# A two-helix minibinder against a pentapeptide repeat protein

A lysine, the only one in the site, projected from a loop among polar and acidic neighbours on the target, a pentapeptide repeat-containing protein from Paenibacillaceae. A 65-residue minibinder lay across this surface. All structures and binding effects described here came from computation and are not experimental findings.

Target sequence: MRIHTELTLAEFKELLRSGENHFSNIEVIESGELHDYNLDEVVFEECILTLDFSSSTFRKAKVIDSNIKTCIFANANLSNAEFINNSIEHCIFSHADITGITFVQNSRYSSECTLQDLMELVKE

Starting binder sequence: MTEKEFQILRELLREYKQKDYARFKANKGKKLSEEEKEENNRLTEEDLEIIQALSKILGEYKKSQ

Predicted starting complex, target first:
């Protein structure tokens, strides 16, 4: 089993504020809110996240091989982002902008969640 | 809740998150039978219920600090 680097929410927020945008093998331990954050071009690889990113931007972000179960992307700008090989049970995508998104090989309840499925999730 | 209790529950939350992640990685790319899918989904829901409850409790403690 791979051991993730543990960050508190406060540590994660400080890294973002300092300009860090590439996170590999991290776990943000607490659940919490990052509303209205600019996460454009962020990279999450092999991470464990349980965060509320409502109304944040992820333009051209990459979320890869990550467990993002329960993350909230309500009203988020996900345009041209890449979500690849993630687990997404209990994610909320209501009203997200998914223009140009790459959304492949994401797992939801033991099955692939396709782009067509995502198009329905954004309407919820 | 005491600080010691907080640390115990935080470690338990970490253990559940790691277990859930390990199950995701172990099943990545596999074609599961319908029975295996049902069992995996049940375990996932059980773990997520615990993860969400602990996350909420710990988050509220942190806000009160």
């Amino acid at each position: 089993m791979r051991i993730h680097t543990e960050l508190t929410l406060a540590e994660f927020k400080e890294l973002l504020r300092s300009g860090e945008n590439h996170f590999s093998n991290i776990e943000v331990i607490e659940s919490g809110e990052l509303h209205d954050y600019n996460l454009d071009e962020v990279v999450f690889e092999e991470c464990i996240l349980t965060l509320d990113f409502s109304s944040s931007t992820f333009r051209k972000a990459k979320v890869i091989d990550s467990n993002i179960k329960t993350c909230i992307f309500a009203n988020a700008n996900l345009s041209n982002a890449e979500f690849i090989n993630n687990s997404i049970e209990h994610c909320i995508f209501s009203h997200a902008d998914i223009t140009g998104i790459t959304f492949v090989q994401n797992s939801r309840y033991s099955s692939e969640c396709t782009l067509q499925d995502l198009m329905e999730l954004v309407k919820e | 809740m005491t600080e010691k209790e907080f640390q115990i529950l935080r470690e338990l939350l970490r253990e559940y998150k790691q277990k859930d992640y390990a199950r995701f990685k172990a099943n990545k790319g596999k074609k599961l039978s319908e029975e295996e899918k049902e069992e995996n989904n049940r375990l996932t829901e059980e773990d997520l219920e615990i993860i969400q409850a602990l996350s909420k409790i710990l988050g509220e403690y942190k806000k009160s600090q």

At the outset, binder helix 1 ran from target Ile29 past Ile48 to Ser87, with Asp20 forming a salt bridge to the target lysine, Lys69. Helix 2 returned past target Ser110, Tyr109 and His90 toward Ser31. Each trial applied one or more swaps to the incumbent, the best design up to that point, and was judged against it.

## Helix 2 opposite target Lys69 and Glu89

In trial 1, the p.Asp47Tyr variant was predicted to gain a great deal of affinity, and it became the incumbent. Binder Asp47, on helix 2, had made no lasting contact, whereas the tyrosine lay against target Lys69. An aromatic ring can cover the hydrocarbon stem of a lysine while leaving its charge free, which plausibly explained the gain. Elsewhere, binder Arg10 acquired a salt bridge to target Glu30, and Thr44 reached target Tyr109.

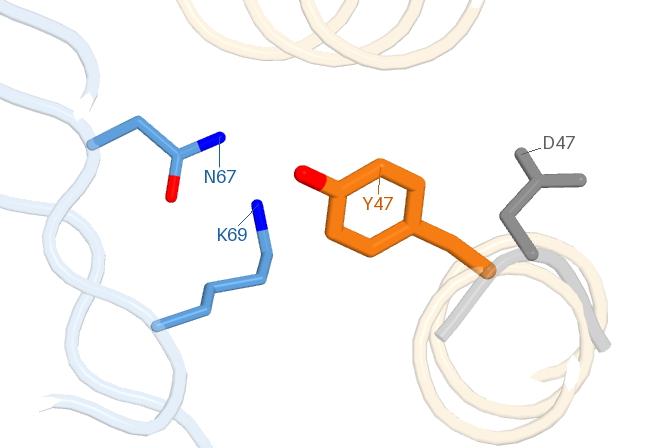
Close-up of p.Asp47Tyr near target Asn67 and Lys69, with the old side chain in gray, the new one in orange and target residues in blue. Each close-up shows one of several predicted models, with close polar atoms joined by dashes; the text goes by what most predictions agree on, which may be fewer bonds.

For the p.Thr44Val variant of trial 2, the interface was predicted to bind worse, so the incumbent stayed. Binder Thr44 had rested against target Glu89 and Tyr109. Valine, of similar shape but without the hydroxyl, kept both partners and added Lys69. These contacts did not explain the decline.

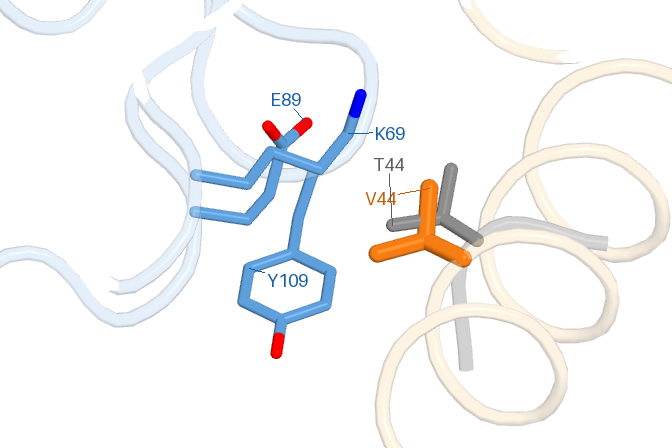
The p.Thr44Val swap with target Lys69, Glu89 and Tyr109.

## The aromatic residues of helix 1

Trial 3 paired p.Phe24Leu with p.Glu45Phe: a worse binder by prediction, and not retained. Binder Phe24 had covered target Asn86 and Ser87, but the smaller leucine met Asn67 instead. On helix 2, Phe45 stayed against target Tyr109 without the hydrogen bond that glutamate had made. Either the lost ring or the lost polar contact could have been responsible.

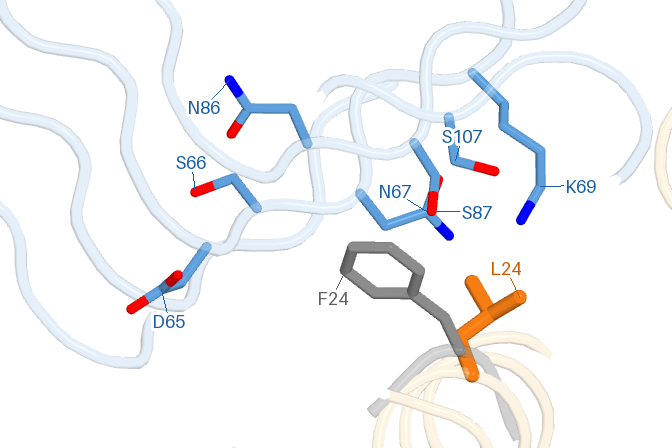
The p.Phe24Leu swap among target Asp65, Ser66, Asn67, Lys69, Asn86 and Ser87.

When p.Arg10Asn, p.Tyr21Thr and p.Phe24Gln were applied in trial 4, predicted binding fell steeply and the variant was dropped. Binder Asn10 only grazed target Glu30, formerly a salt-bridge partner. Tyr21 had spanned target His4, Glu46, Ile48, Ser66 and Asn67 and hydrogen-bonded to the Asp65 backbone, whereas threonine managed only Ile48 and a hydrogen bond to Asn67. Gln24 bonded to target Lys69 and Ser87. The new polar contacts apparently could not make up for the broad surfaces and the charge pair that were lost.

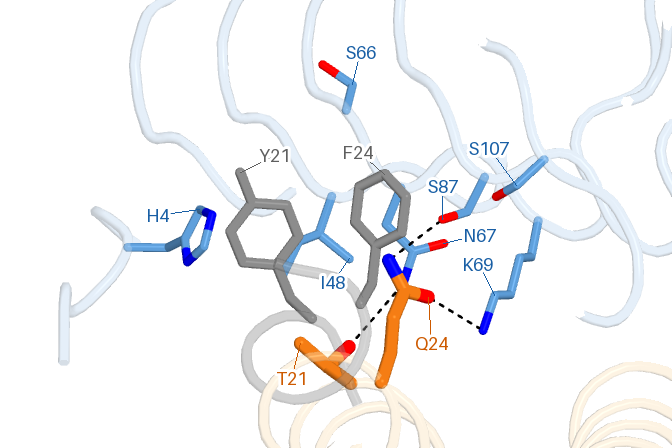
The p.Tyr21Thr and p.Phe24Gln swaps with target His4, Ile48, Asn67, Lys69 and Ser87.

## Charged and polar positions on both helices

Introducing p.Asp20Asn and p.Lys37Gly in trial 5 gave a large predicted decline in binding, and the incumbent stood. The variant could not be placed on the target with confidence, so its contacts were unknown. Binder Asp20 had hydrogen-bonded to target Asn67 and paired with Lys69, and Lys37 had leaned on target Ser110. Asparagine lacks the charge needed for a salt bridge, and glycine tends to loosen a helix, so both swaps were suspect.

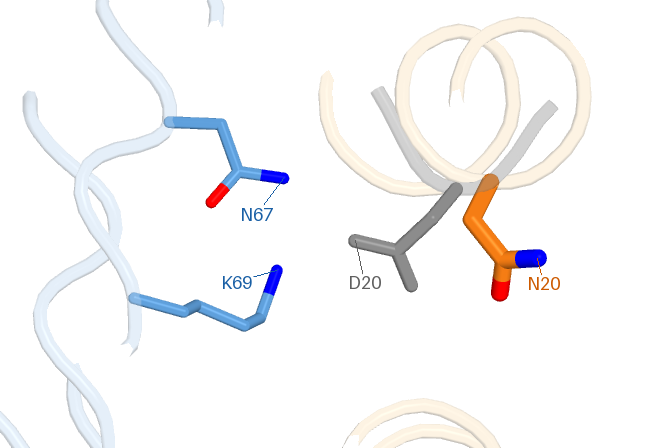
The p.Asp20Asn swap, laid onto the incumbent's pose, beside target Asn67 and Lys69.

In trial 6, the variant carrying p.Leu43Glu, p.Thr44Asn and p.Ser55Asp lost much of its predicted affinity and was discarded. Binder position 43 had no persistent target contact before or after. Asn44 left target Tyr109 and hydrogen-bonded to Lys69, Glu89 and, through its own backbone, His90. Asp55 kept serine's hydrogen bond to target Ser31. Binder Leu48 also lost touch with Lys69. The added acids may have been unwelcome near an already acidic surface, although no swap was isolated.

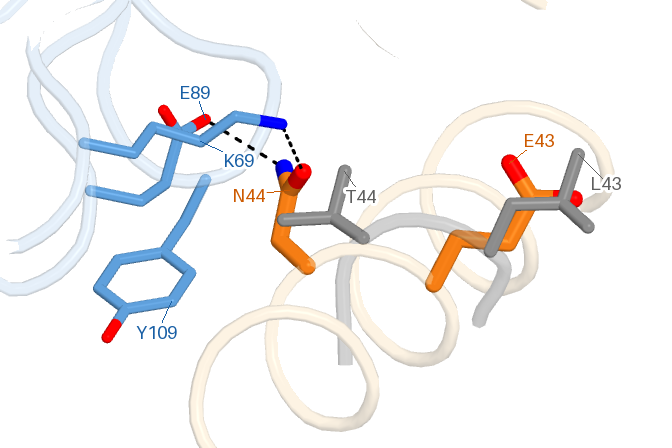
The p.Thr44Asn and p.Leu43Glu swaps with target Lys69, Glu89 and Tyr109.

With p.Arg14His, p.Lys37His and p.Glu45Met in trial 7, the modelled interface bound worse, and the swaps were not kept. Binder Arg14, on helix 1, had formed a salt bridge with target Glu6 and lain along Ile29. The shorter, largely neutral histidine offered hydrogen bonds to Glu6 and Glu27 instead. His37 still touched target Ser110, while Met45 met Tyr109 without a hydrogen bond. Weaker charge pairing was a possible cause, especially as binder Arg10 also lost its bridge to target Glu30.

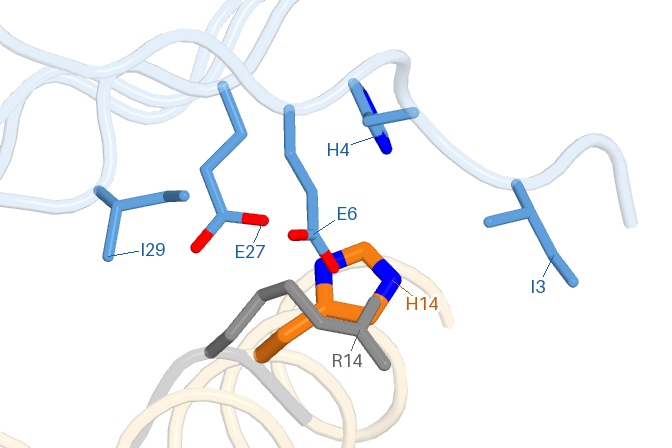
The p.Arg14His swap near target His4, Glu6, Glu27 and Ile29.

Trial 8 combined p.Lys17Arg and p.Thr44Val: a weaker predicted binder, which left the incumbent in place. Binder Lys17 had lain over target Ile48 and hydrogen-bonded to Thr50 and the Ile29 backbone. Arginine gained a salt bridge to Glu27 and a bond to the Val28 backbone but gave up Thr50. Val44 made the same contacts as in trial 2. Because valine alone had already been unfavourable, the arginine could not be assigned the loss.

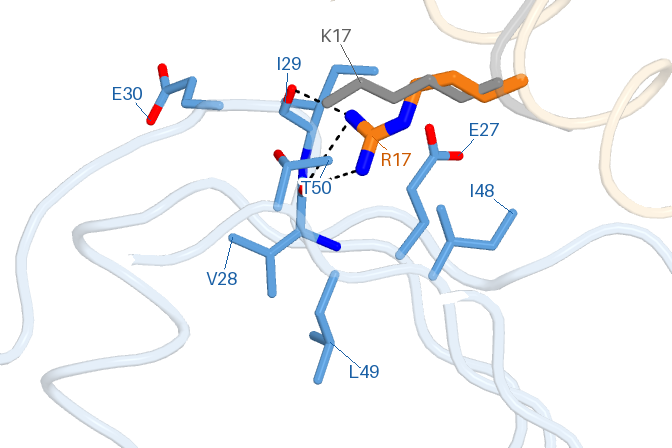
The p.Lys17Arg swap with target Glu27, Val28, Ile29, Ile48 and Thr50.

Once p.Arg10Tyr, p.Asp20Phe and p.Tyr47Phe were applied in trial 9, computed binding dropped sharply, and the variant was set aside. No reliable bound arrangement emerged. The aromatic replacements at binder positions 10 and 20 removed the charges that had paired with target Glu30 and Lys69, a likely cost. Phe47 kept the ring that had covered Lys69 and lacked only the hydroxyl, whose value could not be judged here.

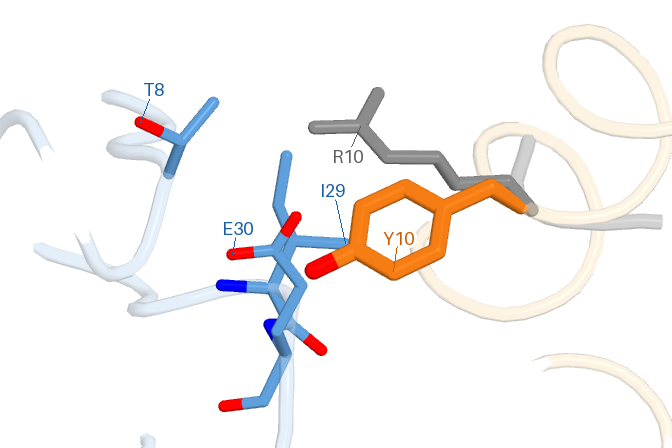
The p.Arg10Tyr swap, laid onto the incumbent's pose, near target Thr8, Ile29 and Glu30.

Introducing p.Lys37Ala in trial 10 produced no appreciable shift in predicted binding, and the incumbent was kept. The binder lysine's contact with target Ser110 gave way to a hydrogen bond from the backbone of Ala37. The long side chain therefore seemed dispensable. This pointed to the Asp20 swap or to glycine's flexibility in trial 5, rather than to the missing lysine.

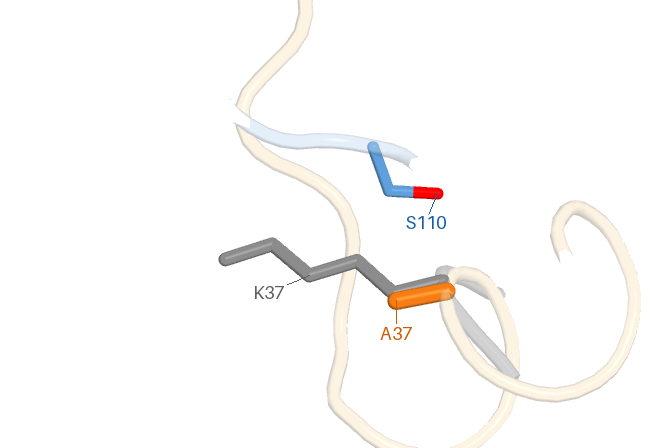
The p.Lys37Ala swap beside target Ser110.

## The target's acidic edge and the Lys69 region

In trial 11, the variant with p.Arg14Leu and p.Lys62Tyr was predicted to lose affinity and was not adopted. Binder Leu14 nestled among target Arg2, Glu6, Glu27 and Ile29 but could not reproduce arginine's salt bridge to Glu6. Near the end of helix 2, Lys62 had paired with target Glu30, which tyrosine merely brushed. Binder Arg10 lost its bridge to Glu30 as well. Although binder Glu11 gained one to target Arg2, the result suggested that this glutamate-rich edge preferred positive partners.

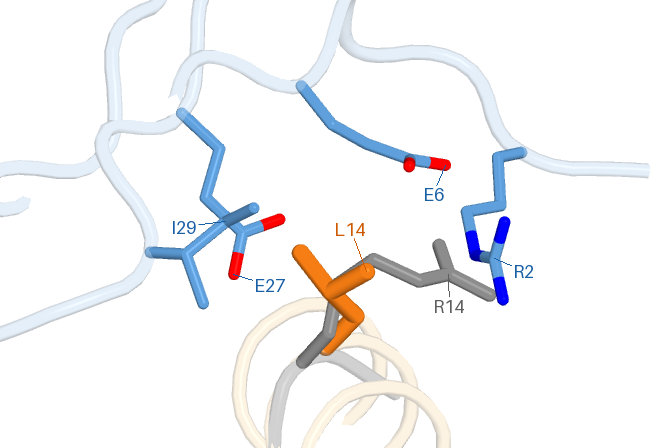
The p.Arg14Leu swap among target Arg2, Glu6, Glu27 and Ile29.

For the p.Gln18Met and p.Leu48Phe variant of trial 12, the interface was predicted to bind far worse, and the incumbent remained. Binder Gln18 had hydrogen-bonded to target Glu27, whereas methionine only rested against His4. Leu48 had fitted against both target Lys69 and His90, but the bulkier phenylalanine retained only His90. A lost hydrogen bond and a poorer fit beside the lysine were both plausible contributors.

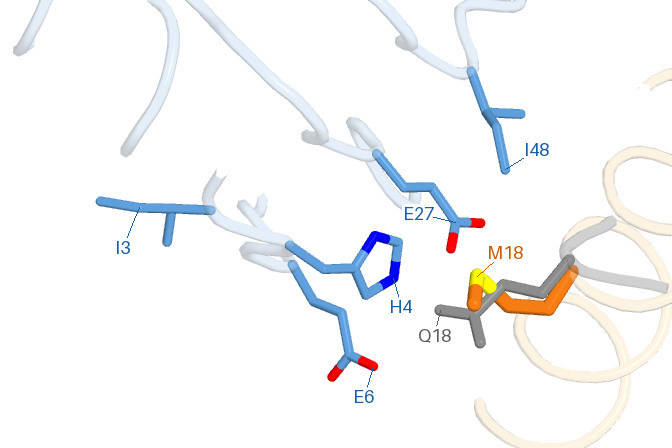
The p.Gln18Met swap near target His4, Glu6, Glu27 and Ile48.

Trial 13 joined p.Arg10His to p.Asp20Arg: a much poorer binder by prediction, and not carried forward. Its position on the target was too uncertain to yield contacts. Histidine was unlikely to sustain binder Arg10's salt bridge with target Glu30, and Arg20 would have faced Lys69 with a like charge. Every variant so far that lacked the acid at position 20 had lost a dependable pose, though always in company with other swaps.

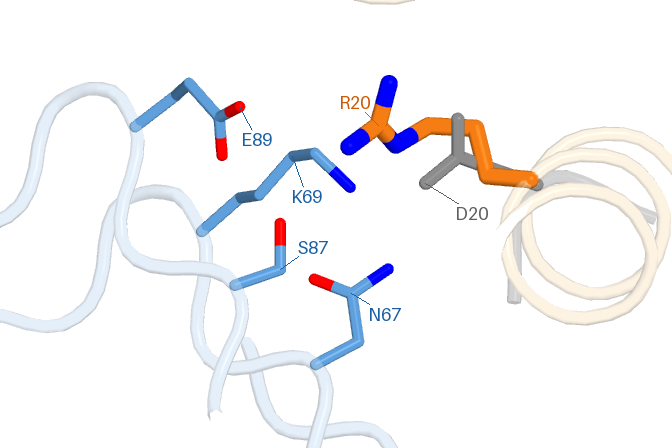
The p.Asp20Arg swap, laid onto the incumbent's pose, near target Asn67, Lys69, Ser87 and Glu89.

## The span between target Tyr109 and Ser31

When p.Thr44Ile and p.Gly59Asn were applied in trial 14, predicted binding went up, and this variant became the incumbent. Binder Ile44 kept threonine's contacts with target Glu89 and Tyr109 and added Lys69. Asn59 came just within reach of target Ser31, where glycine had made no regular contact. Valine had touched the same residues as isoleucine yet fared worse, so the partners alone did not explain the gain. Isoleucine's extra carbon may have filled the space better, or replacing glycine may have steadied helix 2.

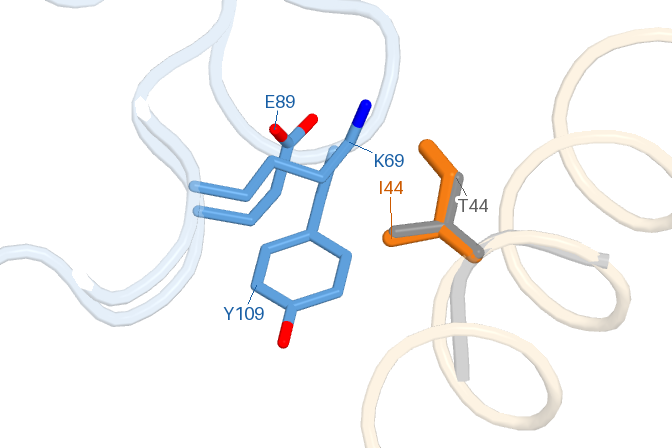
The p.Thr44Ile swap with target Lys69, Glu89 and Tyr109.

Introducing p.Lys17Leu and p.Glu45Asp in trial 15 brought a decline in predicted binding, so the incumbent was unchanged. Binder Leu17 made nonpolar contact with target Ile29 and Ile48 but could not supply lysine's hydrogen bonds to Thr50 and the Ile29 backbone. Asp45, like glutamate, both touched and hydrogen-bonded to target Tyr109. The contacts thus made position 17 the likelier source of the loss.

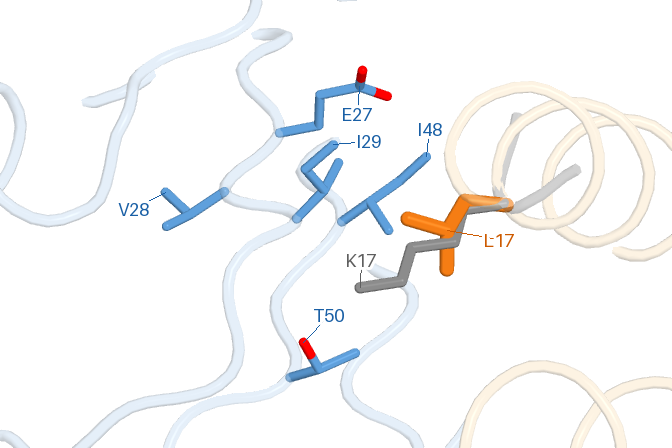
The p.Lys17Leu swap with target Glu27, Ile29, Ile48 and Thr50.

In trial 16, the variant bearing p.Asp20Glu, p.Glu45Asp and p.Ser55His gained predicted affinity and replaced the incumbent. Binder Glu20 gave up the hydrogen bond to target Asn67 but preserved the salt bridge to Lys69. Asp45 again held target Tyr109. His55 traded serine's hydrogen bond to target Ser31 for ring contact with Ser31 and Thr50, while binder Asn59 now bonded to Ser31. Wider coverage at this end may have helped, but the gain belonged to the swaps as a set.

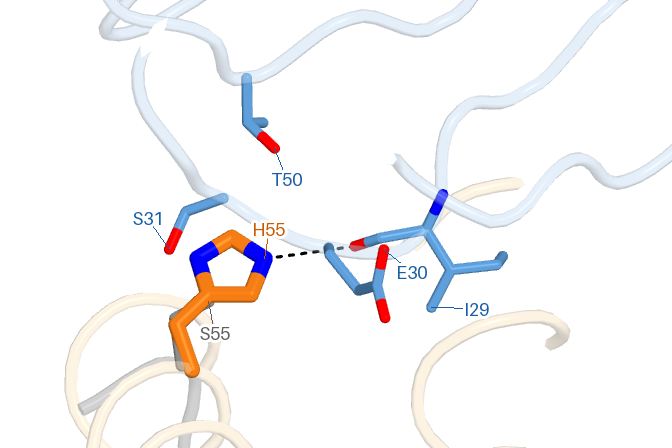
The p.Ser55His swap near target Ile29, Glu30, Ser31 and Thr50.

For the p.Ile44Phe variant of trial 17, the modelled interface bound much worse, and the incumbent was retained. The ring kept isoleucine's target partners, Lys69, Glu89 and Tyr109, and added His90. However, binder Lys37 and Asn40 lost their hydrogen bonds to target Ser110, and Tyr21 parted from target Glu46. Phenylalanine was probably too large for this space and displaced the neighbouring stretch of helix 2.

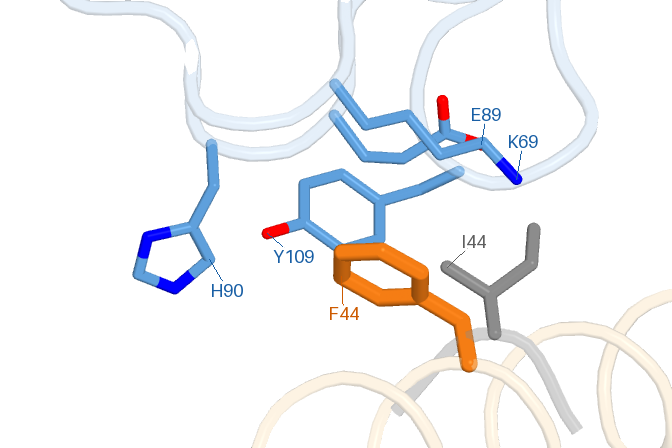
The p.Ile44Phe swap among target Lys69, Glu89, His90 and Tyr109.

## The interface as a whole

The best design came from trial 16 and carried p.Asp20Glu, p.Thr44Ile, p.Glu45Asp, p.Asp47Tyr, p.Ser55His and p.Gly59Asn. It was predicted to bind far better than the starting design, and its interface was modelled with confidence.

Final binder sequence: MTEKEFQILRELLREYKQKEYARFKANKGKKLSEEEKEENNRLIDEYLEIIQALHKILNEYKKSQ

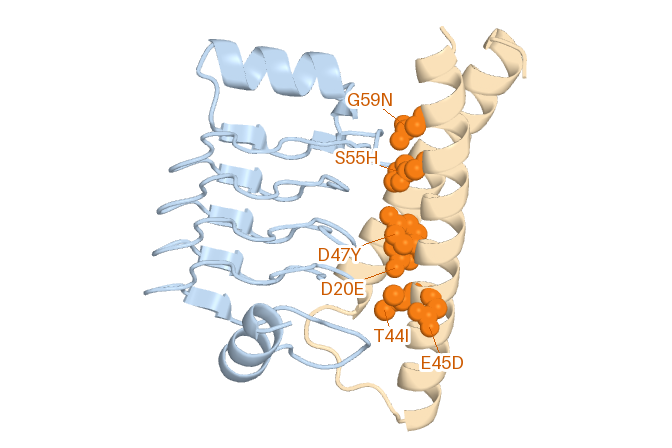
The final complex, with the target in pale blue, the binder in pale orange and side chains that differ from the start as orange spheres.

The predictions favoured a binder that enclosed target Lys69, with an acid at position 20 for its charge and Tyr47, Leu48 and Ile44 for its stem. Tyr47, which ended up hydrogen-bonded to target Asn67 as well, was the only improvement traced to a single swap. Position 44 was selective: isoleucine featured in an improved design, while valine and especially phenylalanine were disfavoured on their own.

The remaining preferences rested mostly on combined swaps. They favoured broad rings at binder positions 21 and 24, and positive side chains at 10, 14 and 62 facing target Glu6 and Glu30. Hydrogen-bonding side chains suited 17 and 18, near target Thr50 and Glu27, and either acid suited 45, against Tyr109. Binder His55 and Asn59 were compatible with the Ser31 end, and position 37 tolerated alanine. The changes to avoid, by these predictions, were removing the acid opposite Lys69, trading salt bridges or hydrogen bonds for nonpolar contact at the acidic edge, shrinking the aromatic residues of helix 1, and overfilling position 44.